Designing an antibody Fv against an HTH cro/C1-type protein

The target is an HTH cro/C1-type domain-containing protein from Oscillospiraceae: MKKEIRIPAYKRIWCKIRYYQQLNDITNETLAKYLNISVRTLSTYDKDAKNLTLGSIDGFLYNTGLSLEQLNTL

The starting Fv, with its heavy (H:) and light (L:) chains each numbered sequentially: VH: EVQLVESGGGLVQPGGSLRLSCVASGFTFSSSNMNWVRQAPGKGLEWLSYIDSSGSSTYYADSVKGRFTISRDNAKNSMYLQMNSLRAEDTAVYYCVRRPLILLPPVPPSLSQSWGQGTLVTVSS VL: DIVMTQSPLSLPVTPGEPASISCRSSQSLTSVDINFLDWYLQKPGQSPQLLIYLASKRFSGVPDRFSGSGSGTDFTLKISRVEAEDVGVYYCMQAWDPRTFGQGTRLEIK

Computed backbone of the complex, before any changes:
Amino acid sequence: MKKEIRIPAYKRIWCKIRYYQQLNDITNETLAKYLNISVRTLSTYDKDAKNLTLGSIDGFLYNTGLSLEQLNTL
Amino acid sequence: EVQLVESGGGLVQPGGSLRLSCVASGFTFSSSNMNWVRQAPGKGLEWLSYIDSSGSSTYYADSVKGRFTISRDNAKNSMYLQMNSLRAEDTAVYYCVRRPLILLPPVPPSLSQSWGQGTLVTVSS
Amino acid sequence: DIVMTQSPLSLPVTPGEPASISCRSSQSLTSVDINFLDWYLQKPGQSPQLLIYLASKRFSGVPDRFSGSGSGTDFTLKISRVEAEDVGVYYCMQAWDPRTFGQGTRLEIK
């Protein structure tokens, strides 16, 4: 077993969302709208994205036009 | 090739209004988030406003909030900046800006000019 | 607004020598190891062009003598060997909340 813990799936997806955001000129306020969460919740997810829901992810995919597969391969 | 062409600049008196236009071609305008940036003569760059691809999210720098309004018409591949209550300090070259879309595979990035040539606004009594 | 402070504001450089430009933000630009920081170059008489995104990634077509580094509040652009075509004004820009440019660093050949 590795000494390093694995990266949880919700943290990996959150990192990919933030990566896409930076590359595509999406403001924090716009990202929050896409995810249907508050801007303050973005800061919460930066520390721990455990409560990132599939509903929020679907909102992001809908508004960006990405498929889940595209997001996951970023 | 990506092109962004600003127009509508000119000489205006303080307190006046101008409407700037930016016409886009060479990319999917309706999928792009857009910005206005200005540069006063001999000065640095100042971000002014942002509009997302749908037009539903808009944001403004404090220096122009309440006086300037960003909008877009995706059917015309166009973005606009309505500038009201103009002041001498608004004298600048105004650029429309698309930050390059940089997506890793499977979607290739669009590699082309991301800033227009600018349009000059002069506010002088 | 997030304040972006560049140093130096004027940078005369001998051709072939390295150059380094610092950019400091009033608050962290880093989220989950993503740096919301770009570098732009405005050559004389031209519109600005993107050089570096994500603090360290070269944009397409940018020579490898340009490199970016840093995280949090402190970022650096380096040119390993300055060429005559590198003259212009370099700007950092934060893309965190909402958008702010640094004051610019004028690079000149001396």

Nothing here is measured, and all structures and effects on binding are a model's predictions.

Round 1. What does H:Leu104Phe + L:Ser31Ala do to the starting design's affinity for the target?

Prediction: It raises it greatly. In CDR-H3, H:Leu104 has no lasting contact, whereas phenylalanine reaches target Tyr20, Leu66 and Gln70. In CDR-L1, alanine gives up serine's hydrogen bonds to target Arg18 and Asp46 but still rests against Arg18. The ring plausibly helps by covering a largely nonpolar patch, though neither mutation is tested alone. This variant becomes the reference, the design on which further mutations are made and judged.

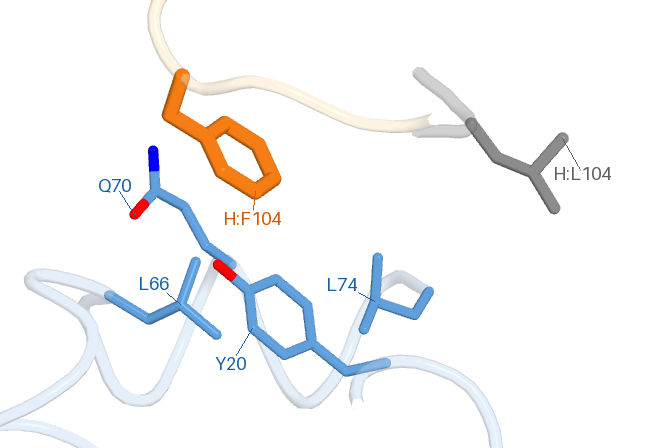
H:Leu104Phe near target Tyr20, Leu66, Gln70 and Leu74, with the old binder overlaid on the new pose, the old side chain gray, the new one orange and target residues blue. In every panel, a dashed line is a polar contact in that particular model; the text follows the consensus of the predictions, so the two can differ.

Round 2. Does H:Tyr50Phe leave binding intact?

Prediction: No, it impairs binding severely. In CDR-H2, H:Tyr50 lies against target Asp25 and Thr27 and hydrogen-bonds to the Asp25 backbone. Phenylalanine lacks only the hydroxyl, yet the variant cannot be placed reliably on the target, which suggests that this bond is an anchor. Tyrosine stays.

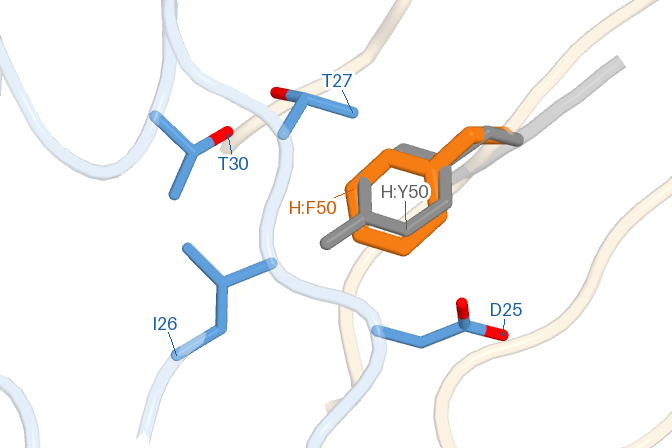
H:Tyr50Phe beside target Asp25, Ile26, Thr27 and Thr30.

Round 3. Does L:Leu37Ser make this Fv a weaker binder?

Prediction: Yes, a weaker binder. Leucine and serine both merely graze target Gln22 from CDR-L1, and neighbouring L:Phe36 even gains contact with target Arg18. The contacts do not explain the loss. Leucine, which may support the loop's shape, is kept.

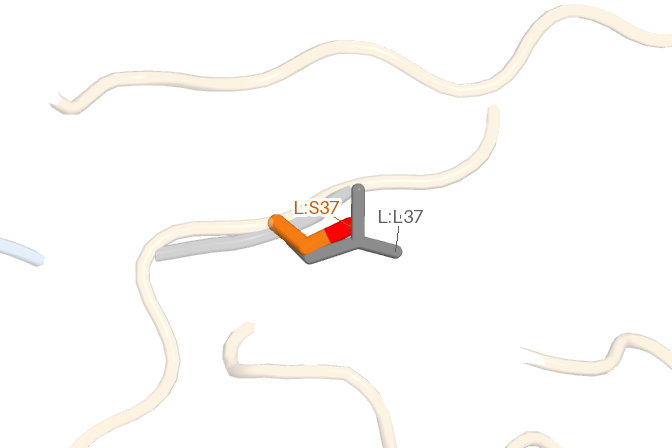
L:Leu37Ser, with no target residue near enough to draw.

Round 4. Can you tell whether L:Phe36Lys damages the interface?

Prediction: Yes, binding likely suffers badly. This CDR-L1 ring lies against target Gln21 and Gln22, and with lysine no dependable binding arrangement emerges. A flexible, charged chain is probably a poor substitute for a flat surface, especially near positive target Arg18. The reference stands.

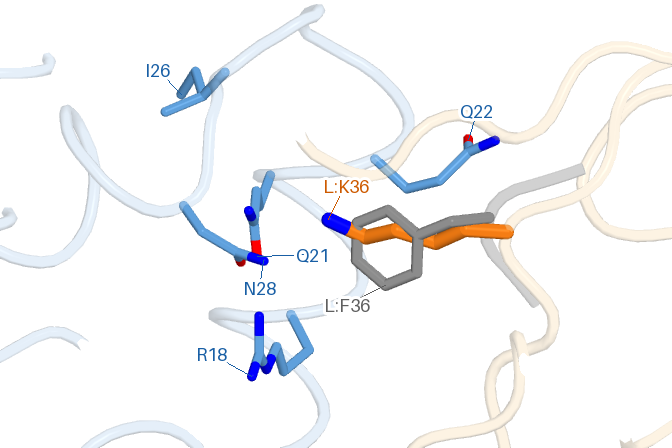
L:Phe36Lys overlaid on the earlier pose, near target Arg18, Gln21 and Gln22.

Round 5. Does H:Leu101Thr raise, lower or preserve binding?

Prediction: It lowers it. In CDR-H3, H:Leu101 touches target Leu23, and their backbones share a hydrogen bond. Threonine touches target Leu23 and Asn24 but lacks that bond, while H:Phe104 trades target Tyr20 for Leu74. Branching so close to the backbone may shift the loop. Leucine stays.

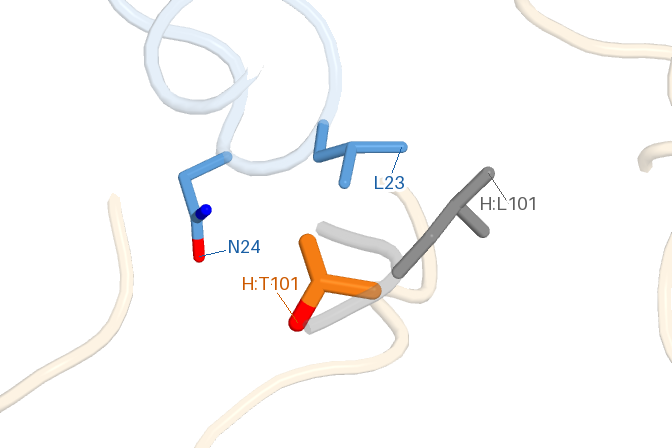
H:Leu101Thr beside target Leu23 and Asn24.

Round 6. How does the H:Arg99Glu variant fare against the target compared with the reference?

Prediction: It fares far worse. From CDR-H3, H:Arg99 hydrogen-bonds to the side chain and backbone of target Gln22 and lies against Asp25. The glutamate variant finds no convincing fit, probably because it cannot donate those bonds and brings negative charge near target Asp25. It is discarded.

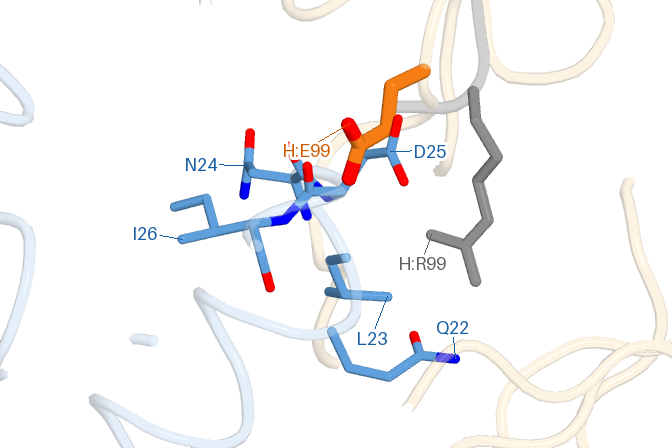
H:Arg99Glu overlaid on the earlier pose, along target Gln22 through Ile26.

Round 7. What does L:Leu37Thr + L:Asp38His do to affinity?

Prediction: It lowers it. In CDR-L1, threonine loses leucine's faint contact with target Gln22, and histidine only brushes that residue where aspartate forms a hydrogen bond. H:Arg99 also loses its bond to the Gln22 side chain, although it gains a salt bridge with target Asp25. Poorer bonding around the glutamine is a plausible cause, but either mutation could contribute. Neither is kept.

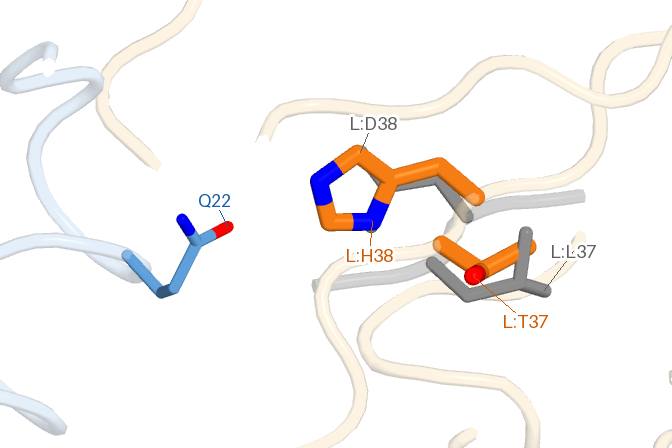
L:Leu37Thr + L:Asp38His with target Gln22.

Round 8. Does H:Asn33Arg leave binding intact?

Prediction: No, it impairs binding greatly. In CDR-H1, H:Asn33 hydrogen-bonds to the backbone of target Asn24 and Asp25. With arginine, the placement of the Fv becomes uncertain. A short amide seems to suit this close approach, where a long side chain may not fit. Asparagine stays.

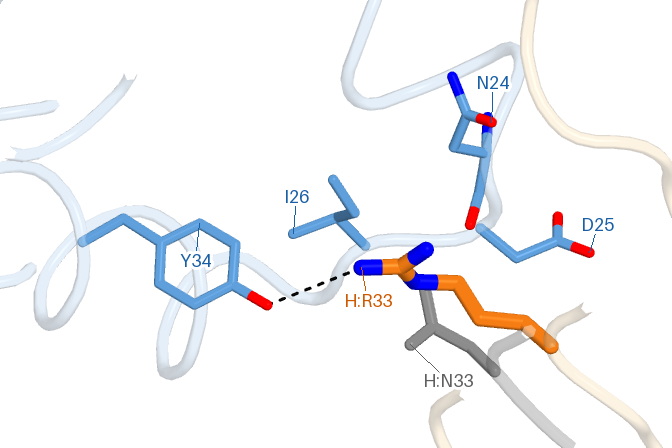
H:Asn33Arg near target Asn24, Asp25, Ile26 and Tyr34.

Round 9. Might H:Tyr59Leu make this Fv a weaker binder?

Prediction: Not weaker; stronger, in fact. In CDR-H2, tyrosine meets target Glu29, whereas leucine meets both Thr27 and Glu29. The smaller side chain may sit more snugly here, and the gain comes despite H:Phe104 losing touch with target Tyr20. This variant becomes the reference.

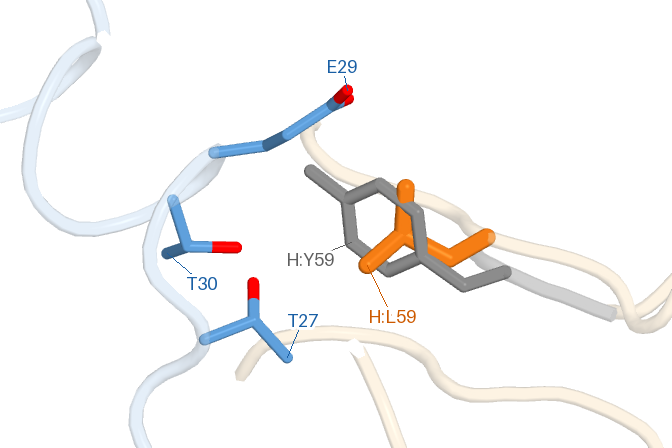
H:Tyr59Leu beside target Thr27, Glu29 and Thr30.

Round 10. Would H:Asp52Phe + H:Pro100Leu damage the interface?

Prediction: Yes, binding likely suffers heavily. H:Asp52 in CDR-H2 touches target Thr30 and hydrogen-bonds to Tyr34, while H:Pro100 in CDR-H3 only skims target Leu23. The pair of mutations yields no trustworthy complex. Replacing a small polar partner with a bulky ring could be responsible, but the effects cannot be separated. Both are dropped.

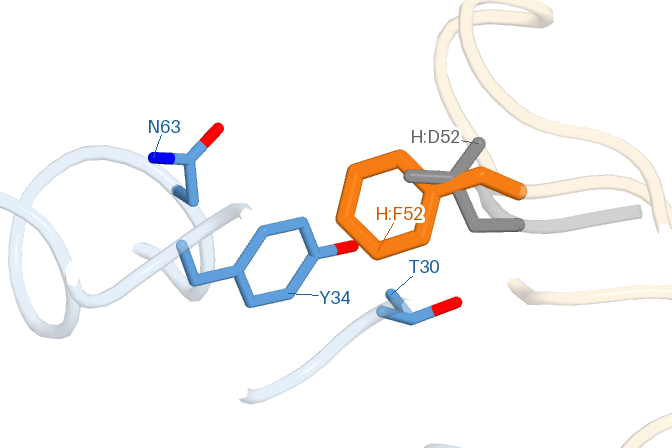
H:Asp52Phe overlaid on the earlier pose, near target Thr30, Tyr34 and Asn63.

Round 11. Does L:Asp38Phe raise, lower or preserve binding?

Prediction: It lowers it sharply. Phenylalanine cannot make aspartate's hydrogen bond to target Gln22, and the Fv no longer settles into a reliable position. Together with the histidine variant in round 7, this suggests that the site needs a small hydrogen-bond acceptor. Aspartate stays.

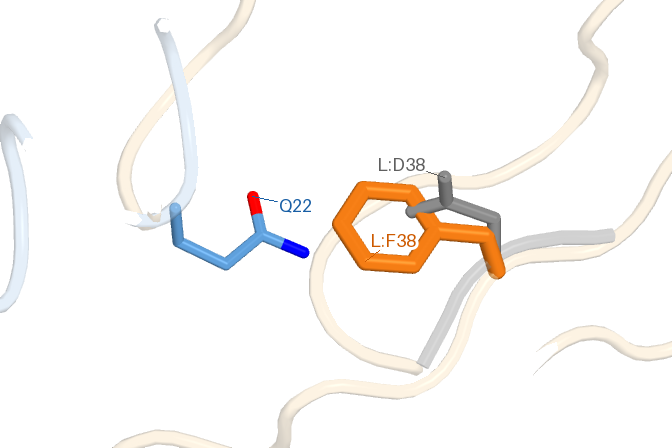
L:Asp38Phe overlaid on the earlier pose, beside target Gln22.

Round 12. How does the L:Ala31Trp variant compare with the reference?

Prediction: It fares worse. Alanine touches only target Arg18, while tryptophan spreads over target Trp14, Cys15, Arg18 and Asp46 and bonds to the Asp46 backbone. However, L:Val32 loses contact with target Cys15 and Arg18, and H:Arg99 no longer rests against target Gln22. The large ring appears to win its contacts by displacing useful ones, so alanine stays.

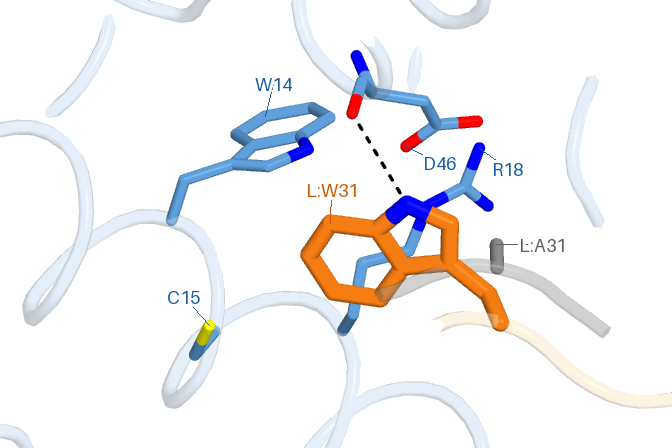
L:Ala31Trp among target Trp14, Cys15, Arg18 and Asp46.

Round 13. What does H:Pro100Asn do to affinity?

Prediction: It raises it. Proline grazes target Leu23, and asparagine does little more, brushing Leu23 and Asn24. Further along CDR-H3, though, the H:Leu101 backbone gains a hydrogen bond to target Asn24, and H:Ile102 reaches target Tyr20. Asparagine may allow a loop shape that positions these neighbours better. This variant becomes the reference.

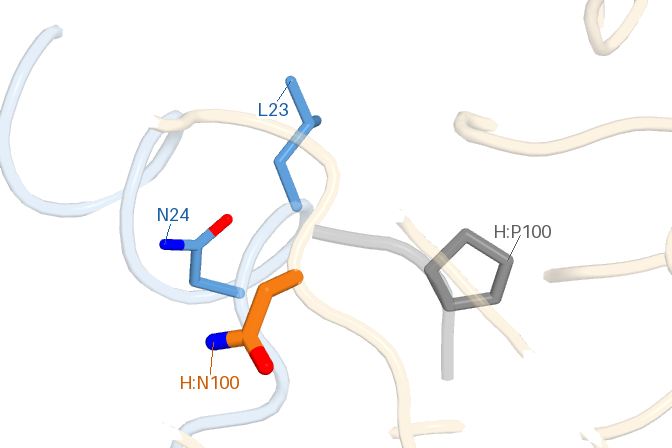
H:Pro100Asn near target Leu23 and Asn24, with the old binder overlaid on the new pose.

Round 14. Does H:Leu59Pro + H:Arg99Ser leave binding intact?

Prediction: No, it impairs binding severely. Proline keeps leucine's contacts with target Thr27 and Glu29. Serine bonds to target Asp25 but gives up arginine's hydrogen bonds to Gln22 and Leu23, and both H:Asn33 and H:Asn35 lose their bonds to target Asp25. Blaming the loss of arginine would agree with round 6, although proline could also strain the backbone. Neither mutation is kept.

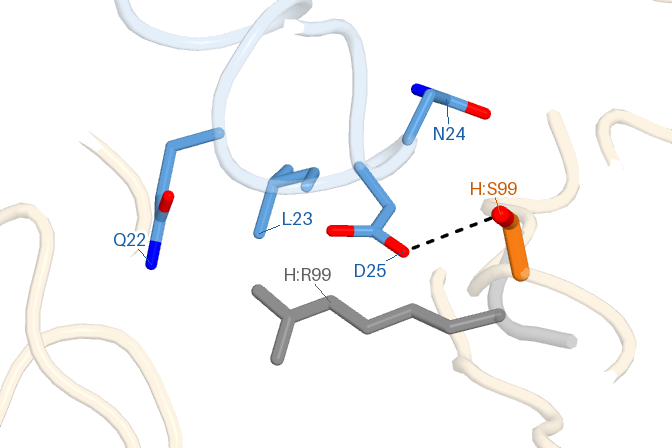
H:Arg99Ser beside target Gln22, Leu23, Asn24 and Asp25.

Round 15. Would you expect H:Ser57Asp to make this Fv a weaker binder?

Prediction: Yes, a weaker binder. In CDR-H2, serine sits against target Thr30 and hydrogen-bonds to it. Aspartate keeps the bond and adds a salt bridge with target Lys33, but H:Asp52 loses contact with target Thr30, and H:Leu59 with target Glu29. The new charge pair may not repay the looser fit nearby. Serine stays.

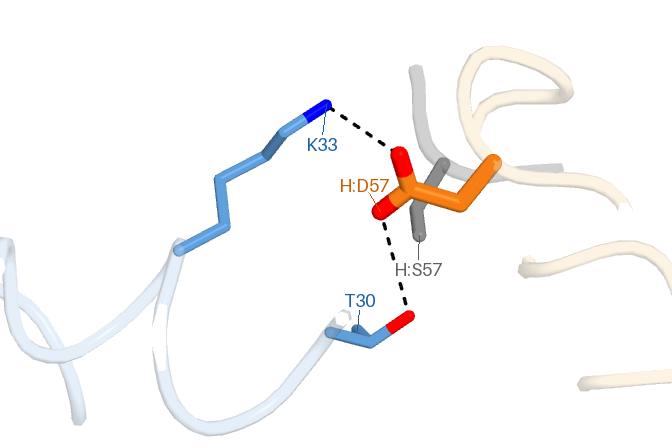
H:Ser57Asp with target Thr30 and Lys33.

Round 16. Can you tell whether H:Asn35Leu damages the interface?

Prediction: Yes, binding likely suffers. In CDR-H1, asparagine hydrogen-bonds to target Asp25, which leucine hardly reaches. H:Tyr50 also stops resting against target Asp25, and L:Trp96 against target Asn28. Although similar in size, leucine probably deprives the carboxylate of a useful polar partner. The reference stands.

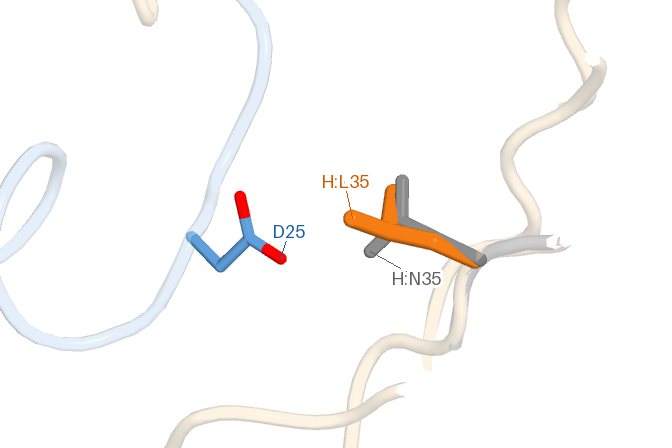
H:Asn35Leu beside target Asp25.

The best design carries H:Tyr59Leu + H:Pro100Asn + H:Leu104Phe + L:Ser31Ala. It is predicted to bind far better than the starting Fv, and its interface is modelled with confidence.

Its sequence is: VH: EVQLVESGGGLVQPGGSLRLSCVASGFTFSSSNMNWVRQAPGKGLEWLSYIDSSGSSTLYADSVKGRFTISRDNAKNSMYLQMNSLRAEDTAVYYCVRRNLILFPPVPPSLSQSWGQGTLVTVSS VL: DIVMTQSPLSLPVTPGEPASISCRSSQSLTAVDINFLDWYLQKPGQSPQLLIYLASKRFSGVPDRFSGSGSGTDFTLKISRVEAEDVGVYYCMQAWDPRTFGQGTRLEIK

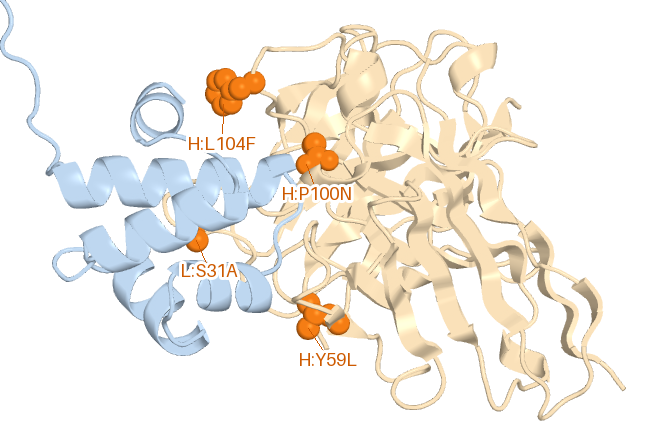
The whole final complex, with the target pale blue, the binder pale orange and the side chains that differ from the start as orange spheres.

What, then, does this target want from a binder? The predictions favor well-fitted polar partners for target Gln22 through Asp25. Target Gln22 is held by a long hydrogen-bond donor at H:Arg99, a small acceptor at L:Asp38 and an aromatic face at L:Phe36. Target Asp25 is held by the short amides of H:Asn33 and H:Asn35 and the hydroxyl of H:Tyr50, along with a salt bridge from L:Arg99, a position left untested.

Around that centre, the predictions favor nonpolar side chains of suitable size: H:Leu59 against target Thr27 and Glu29, H:Leu101 against target Leu23 and, as a jointly introduced pair, H:Phe104 by target Leu66 and Gln70 with a small L:Ala31 by target Arg18. They also favor H:Asn100 and L:Leu37, which hardly meet the target and may instead shape their loops. They argue against removing the central hydrogen bonds, putting bulk in place of short polar residues, and adding a ring or salt bridge at the expense of the neighbours' contacts.